Tuning a minibinder against Peptidase E

The target was Peptidase E from Bacteroidota, possibly a single domain of it: MIKALFFSLWFIFHPVHVTLTSIDYIADSNSLNVFVKMYFDDFLLDMNMLMNDTSGKDISTEDQKSRDIIENYLNSKLLLRVNKKLITGKLNDFVIVDNEVKLNFGYSEVRKPEIISVKNLIMTELYPDQSNLIIIKINEFEEGIKLTSDNTEQILKIK

The starting binder was this 64-residue miniprotein: MSEKRRETLADLLEESAESVRSSGDPDEYELLARAEEAFERGDEETTRAFIRRIFDAMREQFRQ

Co-folded model of the target and the binder:
């Protein structure tokens, strides 16, 4: 009886397959500021799949190795093209609280965005029902985007 | 069209609400309430603005 109750609680906590991403263009500094929130256990599964690595690597908040892993993961999974040029980001900060990862990712030397392609592959190989929700603001352009495992990319013309 | 944008905005709001409940931050609850009010009156621009402010508040929490 007690073991059955614990198993039932375990199934109740099954995570929803979603991420949140906020993309903001800062014209004064020619940069994109990106915030991502995702579940930590899903991140570990997707990261291990990408790296094809079963060594059981640890992820810690202040470890440079962990920062490099997260940075490479984001650059592999969140593909941003500005004016048809793929841009590469750098991890600014991240925190893990309970089962949540929150991170700040930055792109420098981004000038005059006129067309932006957002491709989001985070967890799309893990979960057929993955939803990658994005809110984007570039000057006066503001939009909400839902990308899925069946529709991973949207191209936006900035007015 | 605008219906698709409203549905996406509803999903953003729902997941923002879940993140706010997880953090328990009173300032984020206030922003969420304003976003929900704007959404119910059909003000998509204001809804997005408050959702972005929720994200900004989350960003600020792990600065030194």
């Amino acid at each position: 009886m007690i073991k059955a109750l614990f198993f039932s609680l375990w199934f109740i906590f099954h995570p929803v397959h979603v991420t949140l991403t906020s993309i903001d263009y800062i014209a004064d500094s020619n940069s994109l500021n990106v915030f991502v929130k995702m579940y930590f256990d899903d991140f570990l599964l997707d990261m291990n799949m990408l790296m094809n690595d079963t060594s059981g690597k640890d992820i810690s908040t202040e470890d440079q190795k962990s920062r490099d892993i997260i940075e490479n993961y984001l650059n592999s999974k969140l593909l941003l093209r500005v004016n048809k040029k793929l841009i590469t980001g750098k991890l600014n900060d991240f925190v893990i609280v309970d089962n949540e990862v929150k991170l700040n990712f930055g792109y420098s030397e981004v000038r005059k965005p006129e067309i932006i392609s957002v491709k989001n592959l985070i967890m799309t190989e893990l979960y057929p029902d993955q939803s990658n929700l994005i809110i984007i603001k570039i000057n006066e352009f503001e939009e909400g985007i839902k990308l899925t495992s069946d529709n991973t990319e949207q191209i936006l013309k900035i007015k | 069209m605008s219906e698709k944008r409203r549905e996406t905005l509803a999903d953003l709001l729902e997941e923002s609400a879940e993140s706010v409940r997880s953090s328990g931050d009173p300032d984020e609850y206030e922003l969420l309430a304003r976003a929900e009010e704007a959404f119910e009156r059909g003000d998509e621009e204001t809804t997005r603005a408050f959702i972005r402010r929720i994200f900004d508040a989350m960003r600020e929490q792990f600065r030194q």

All structures and binding effects here were computed from modelled interfaces, not measured.

The first candidate made two substitutions in the binder, S22R and F55L. S22, on helix 1, had hydrogen-bonded to target E100, while F55, on helix 3, lay against target L20, S22 and I135. The prediction flagged a possible affinity gain, and this became the working design. R22 formed a salt bridge with E100 and reached the backbone of target D98, while L55 gave up I135. Either charge pairing or a better-fitting hydrophobic side chain could have helped.

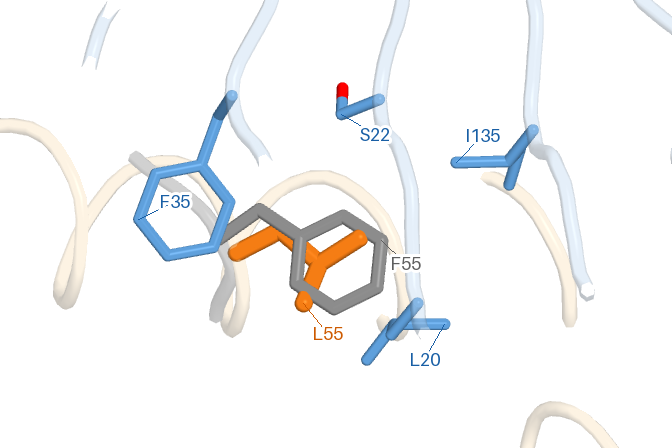
F55L beside target L20, S22, F35 and I135, with the old side chain gray, the new one orange and target residues blue. Each close-up shows one of several predicted models, with close polar atoms joined by dashes; the description keeps to bonds found in a majority of the models.

Next came L12K, R52K, L55Q and R59Y. L12 had touched target L133, L55 target L20 and S22, R52 target D24, I135 and K137, and R59 target N33, F35 and N104. The predicted effect was strongly unfavorable, and the set was dropped. No reliable bound arrangement emerged, so there were no contacts to read. Putting polar groups in place of two interface leucines was a plausible cause.

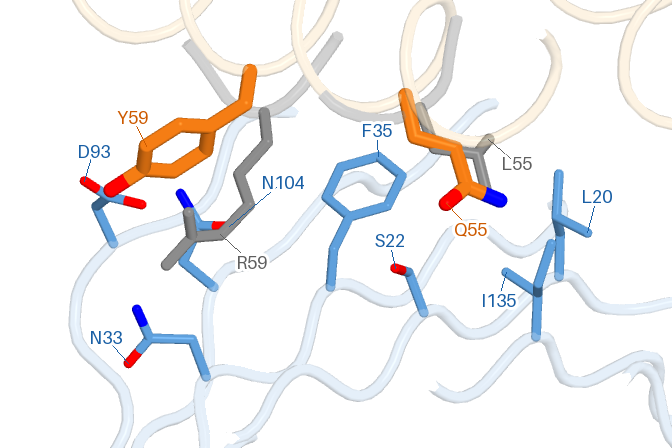
R59Y and L55Q, overlaid on the earlier design's pose, near target L20, S22, N33, F35 and N104.

F62V changed a ring near the end of helix 3 that rested on target F35, D93, V95, K102, L103 and N104. This raised predicted affinity and joined the working design. Valine left F35 and L103 but picked up F94, and binder R59 gained hydrogen bonds to target S22 and N104. The smaller side chain may have let the helix settle better against the strands.

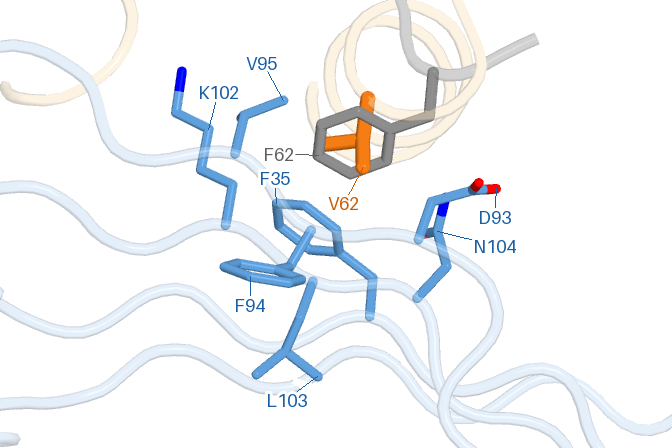
F62V among target F35, D93, F94, V95, K102 and N104.

R5K and R22Q altered an arginine that grazed target E143 and another that held target D98 and E100. Introducing them brought no real shift in predicted binding, and neither was kept. K5 formed a salt bridge with E143, while Q22 swapped its salt bridge to E100 for a hydrogen bond. The changes may have cancelled, or both mattered little.

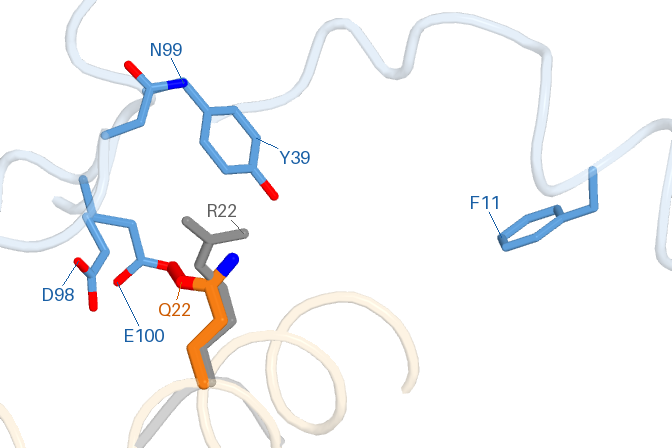
R22Q near target Y39, D98, N99 and E100.

E15F was paired with V62F. E15 had lain on target V18, L20 and L133 and paired with K37, while V62 sat on the strands around target V95 and N104. The model flagged a large possible loss of affinity, so the working design stood. F15 spread onto target T19 and Y39 but could not form the salt bridge. F62 regained its old contacts, and binder R59 lost the bonds it had gained alongside valine. Undoing F62V probably explained part of the drop, with F15 perhaps adding to it.

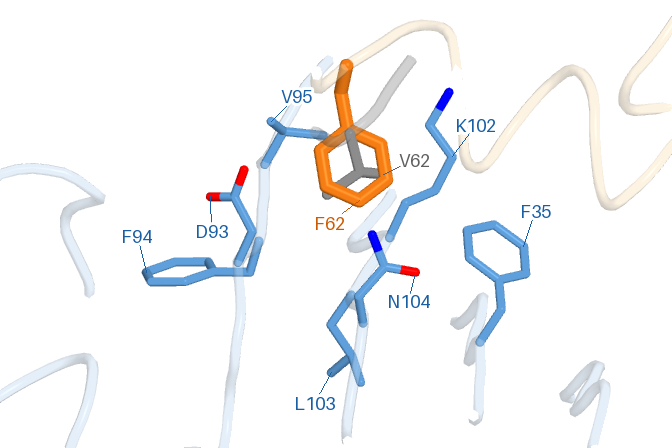
V62F among target F35, D93, V95, K102, L103 and N104.

L12Y and R59K replaced the leucine on target L133 and an arginine that bonded to target S22, D24 and N104. The pair was unfavorable in the prediction and was set aside. K59 kept much of that network, and Y12 hydrogen-bonded to the backbone of target I134, I135 and I145. However, binder R48 and R52 lost touch with I135, suggesting that the tyrosine made its contacts at its neighbors' expense.

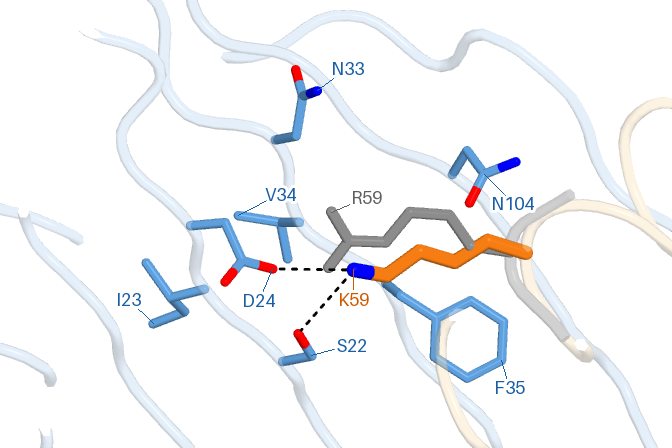
R59K beside target S22, D24, N33, F35 and N104.

T8V changed a helix 1 threonine lying along target G144, I145 and K146. It left predicted affinity about the same and was not adopted. Valine, similar in shape, touched the same residues, so the hydroxyl seemed dispensable.

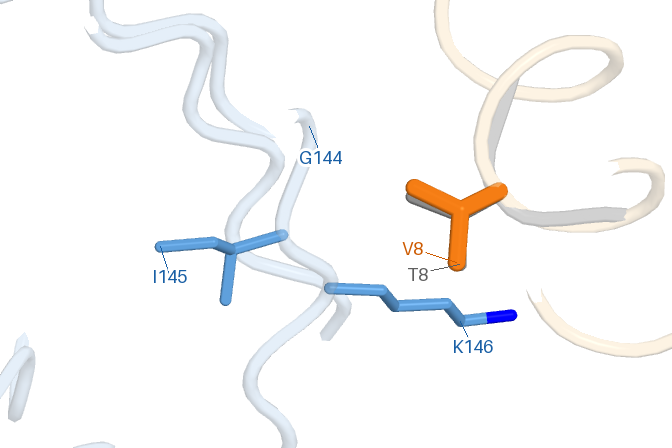
T8V against target G144, I145 and K146.

R22E and R59Q removed the arginines that formed salt bridges with target E100 and D24, respectively. The result was no appreciable shift in computed binding, and both arginines stayed. E22 put a negative charge beside E100, while Q59 hydrogen-bonded to target N33 and N104 and still lay on F35. Neither salt bridge appeared essential.

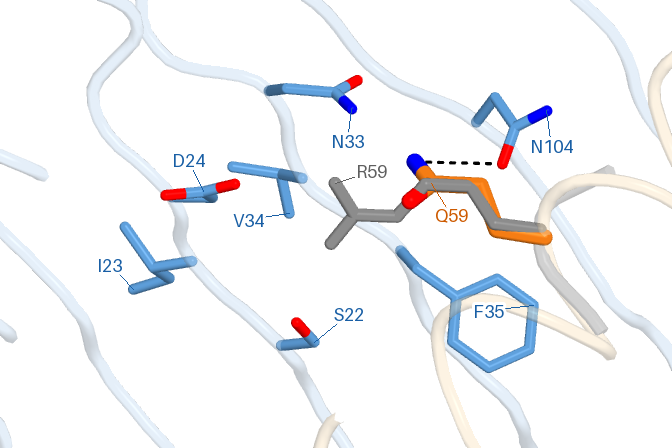
R59Q near target S22, D24, N33, F35 and N104.

E18M replaced a glutamate that only brushed target Y39. It registered as probably neutral for predicted affinity and was left out. Methionine reached target F11, but this peripheral hydrophobic contact apparently added little.

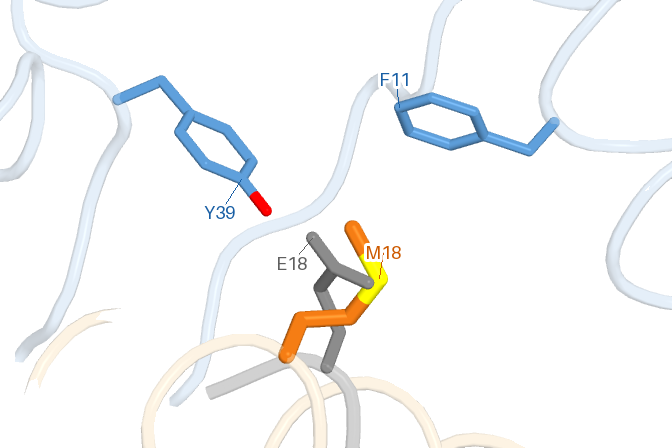
E18M near target F11 and Y39.

L12H and E15S changed both residues that covered target L133, with E15 also touching V18, L20 and K37. The modelled effect on binding was unfavorable, and the pair was discarded. H12 bonded to the backbone of target I145, but S15 retained only L20. Lost hydrophobic coverage, the missing K37 salt bridge or a polar ring at position 12 could each have been responsible.

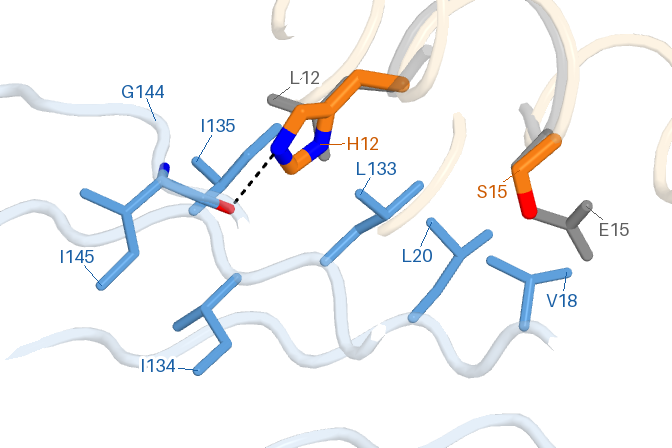
L12H and E15S beside target V18, L20, L133, I135 and I145.

R59H tested on its own the arginine that reached target S22, D24, N33, F35 and N104. Predicted affinity held steady, and R59 was retained. Histidine lost the bonds to S22 and D24 but stayed on F35 and kept its backbone hydrogen bond to N104. Those surviving contacts may have been the useful ones.

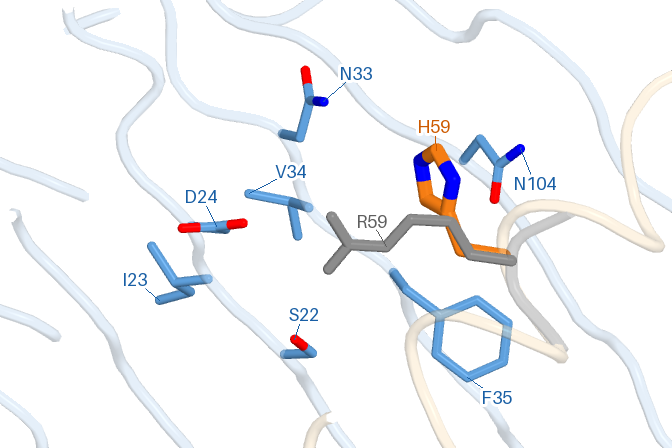
R59H near target S22, D24, N33, F35 and N104.

E15L replaced the glutamate that lay across target V18, L20 and L133 and paired with K37. Introducing it gave no clear shift in expected binding, so it was not carried forward. Leucine covered the same hydrophobic residues without the salt bridge, suggesting that a medium-sized side chain could serve here with or without charge.

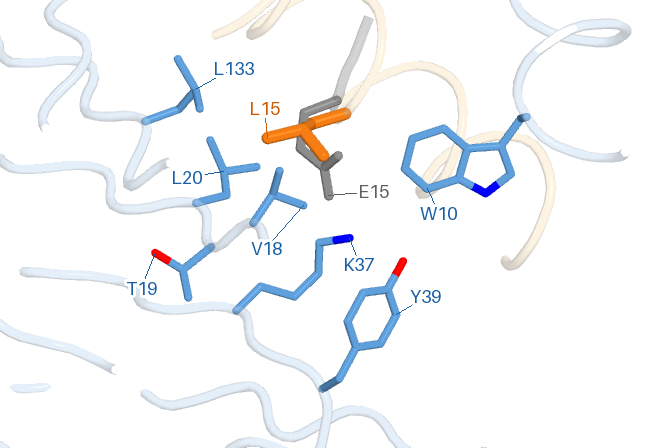
E15L beside target V18, L20, K37 and L133.

Another candidate combined R5Q, S16T, D56A and R63G. R5 had been loosely near target E143, S16 near target L20, and R63 near target D93 and N104, while D56 sat close to the like-charged target D24. The prediction pointed to an affinity gain, and all four entered the working design. Q5 hydrogen-bonded to the backbone of target G144, A56 made no lasting contact, and T16 and G63 stayed marginal. Binder R22 also moved its salt bridge from target E100 to D98. Relief of repulsion at D24 was an appealing explanation, but no substitution was tested alone.

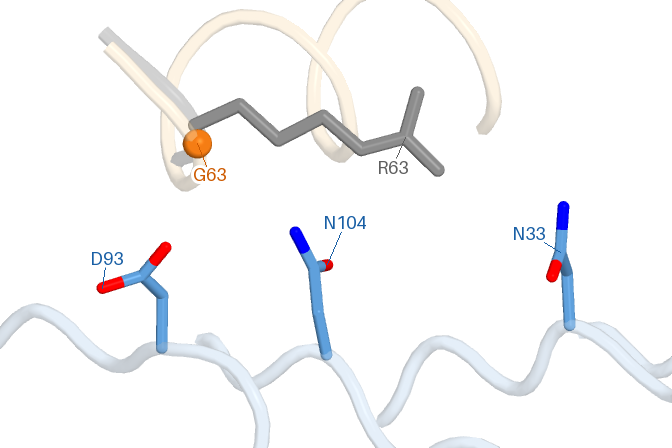
R63G near target N33, D93 and N104.

S19Q and V62I enlarged a serine bonded to target E100 and the valine on target D93, F94, K102 and N104. Together they had essentially no predicted effect and were not kept. Q19 added target K37 and K102, and I62 extended to F35, V95 and L103. Isoleucine thus reached everything phenylalanine had, hinting that the ring's bulk or shape had been the earlier difficulty.

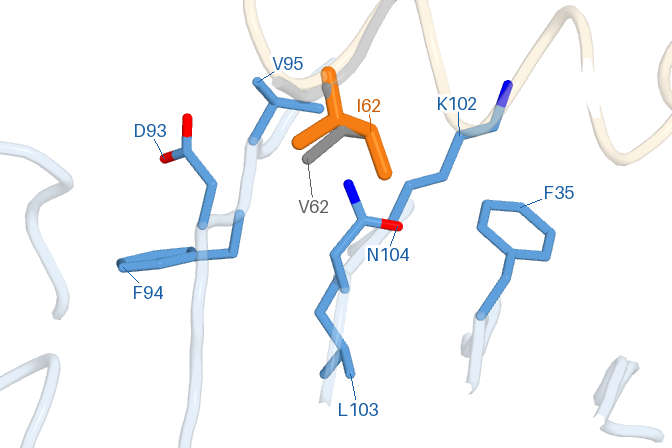
V62I among target F35, D93, F94, V95, K102 and N104.

L12V shortened the leucine that now touched both target L133 and I135. It kept modelled affinity roughly unchanged, and leucine remained. Valine held L133 but lost I135, as did binder R52. A smaller aliphatic side chain seemed sufficient.

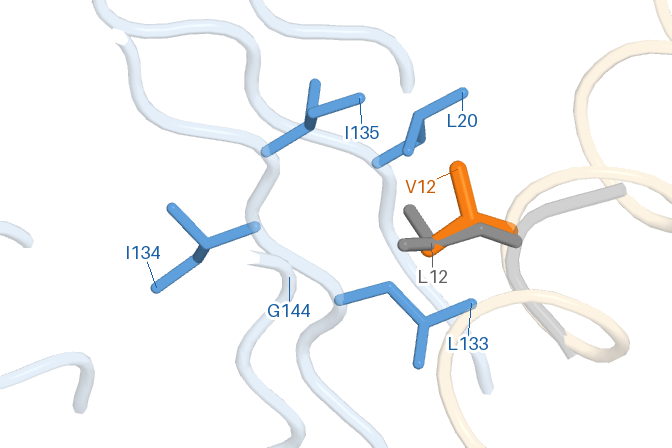
L12V near target L20, L133 and I135.

R22K changed the arginine that rested on target Y39 and E100 and paired with D98. What followed was no notable shift in predicted binding, and it was passed over. Lysine kept E100 and the D98 backbone bond without the salt bridge, another sign of a tolerant position.

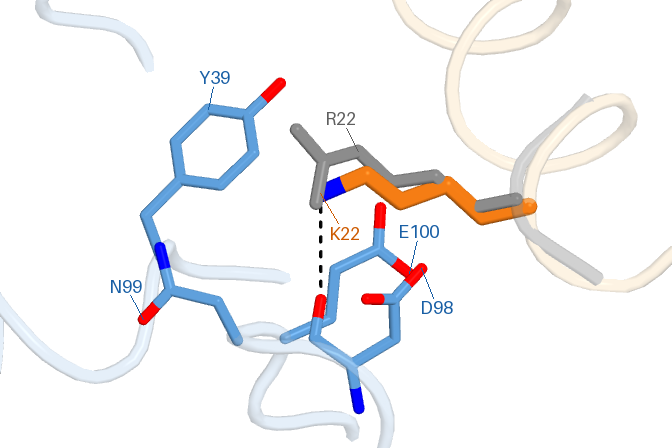
R22K beside target Y39, D98, N99 and E100.

S19A removed the hydroxyl that bonded to target E100. The computed verdict was little or no change in affinity, so serine stayed. Alanine hardly reached target K37 or E100, implying that the hydrogen bond was worth little.

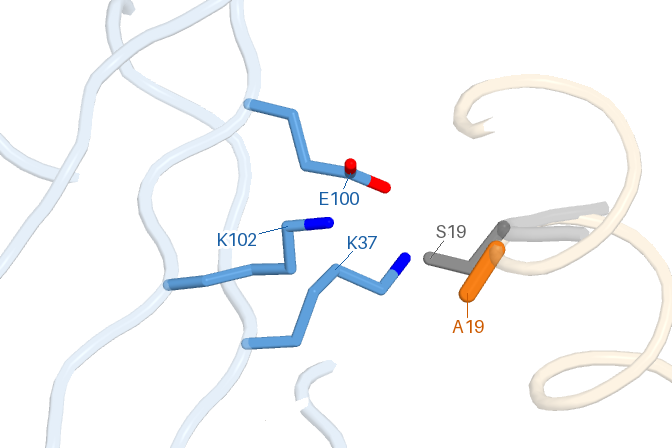
S19A near target K37, E100 and K102.

L12V returned with S19M, R48Y and G63V. L12 had touched target L133 and I135, S19 target E100, and R48 target I135, while G63 made only glancing contact. The combination was neutral in the prediction and was not adopted. V12 added target L20, M19 lay on target F35 and K37, Y48 bonded to the backbone of target G144, and V63 remained peripheral. Binder I51 lost I135 and binder R22 lost its salt bridge, so gains and losses may have balanced.

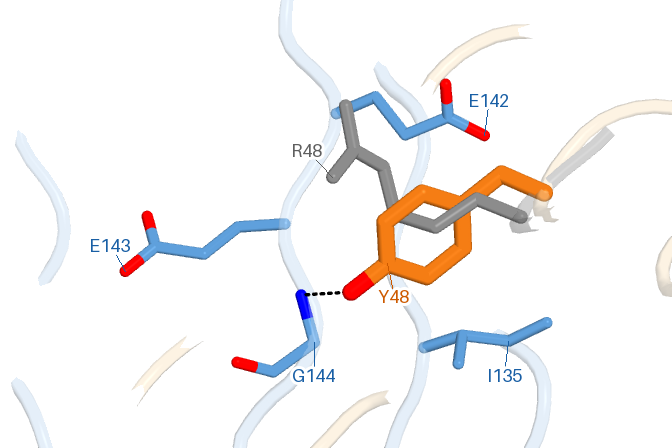
R48Y beside target I135, E142, E143 and G144.

R22L and R59Q replaced the arginine on target Y39, D98 and E100 and the one on target N33, V34, F35 and N104. They left predicted affinity much as it was, and the working design stood. L22 touched only E100, while Q59 preserved F35 and the backbone bond to N104. Since position 22 tolerated so much, F55L looked the likelier source of the first gain, though it was never isolated.

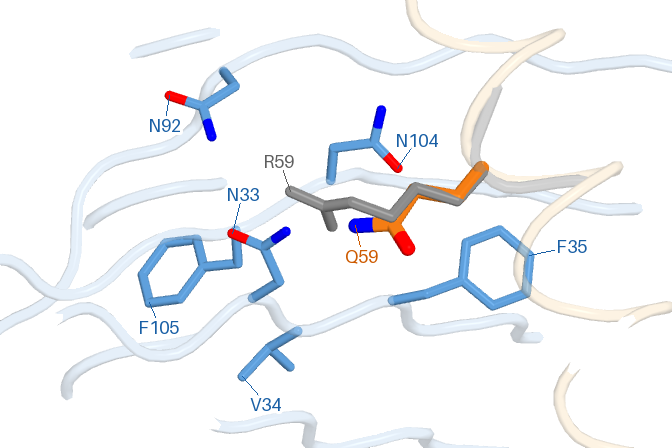
R59Q near target N33, V34, F35 and N104.

The best design carried R5Q, S16T, S22R, F55L, D56A, F62V and R63G. It had a confidently modelled interface and was predicted to bind far better than the start: MSEKQRETLADLLEETAESVRRSGDPDEYELLARAEEAFERGDEETTRAFIRRILAAMREQVGQ

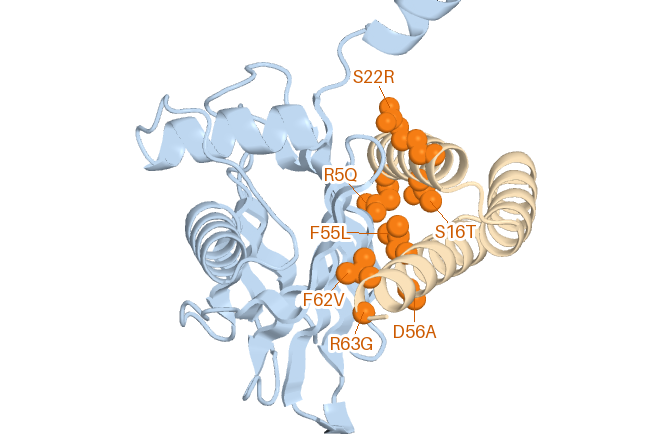
The final complex, with the target pale blue, the binder pale orange and side chains that differ from the start as orange spheres.

The predictions favored modest hydrophobic side chains against this target's strands. The clearest case was binder position 62, near target D93, F94, K102 and N104, where valine beat phenylalanine and isoleucine appeared acceptable. Leucine suited position 55 over target L20, S22 and F35, with binder M58 also on F35. Position 12 took leucine or valine on target L133, and position 15 took glutamate or leucine over target V18 and L20. Binder R48, I51 and R52 covered target I135, and threonine or valine at position 8 lined target G144 to K146.

Polar contacts were more negotiable. Position 59 accepted arginine, glutamine or histidine, each lying on target F35 and bonding to N104 through its own backbone, and positions 18, 19 and 22 were forgiving. The predictions argued against phenylalanine at 62. More tentatively, since these changes came in groups, they argued against lysine or rings at 12, phenylalanine or serine at 15, glutamine at 55 and an acid at 56 facing target D24. Extra contacts alone were no guide to better predicted binding.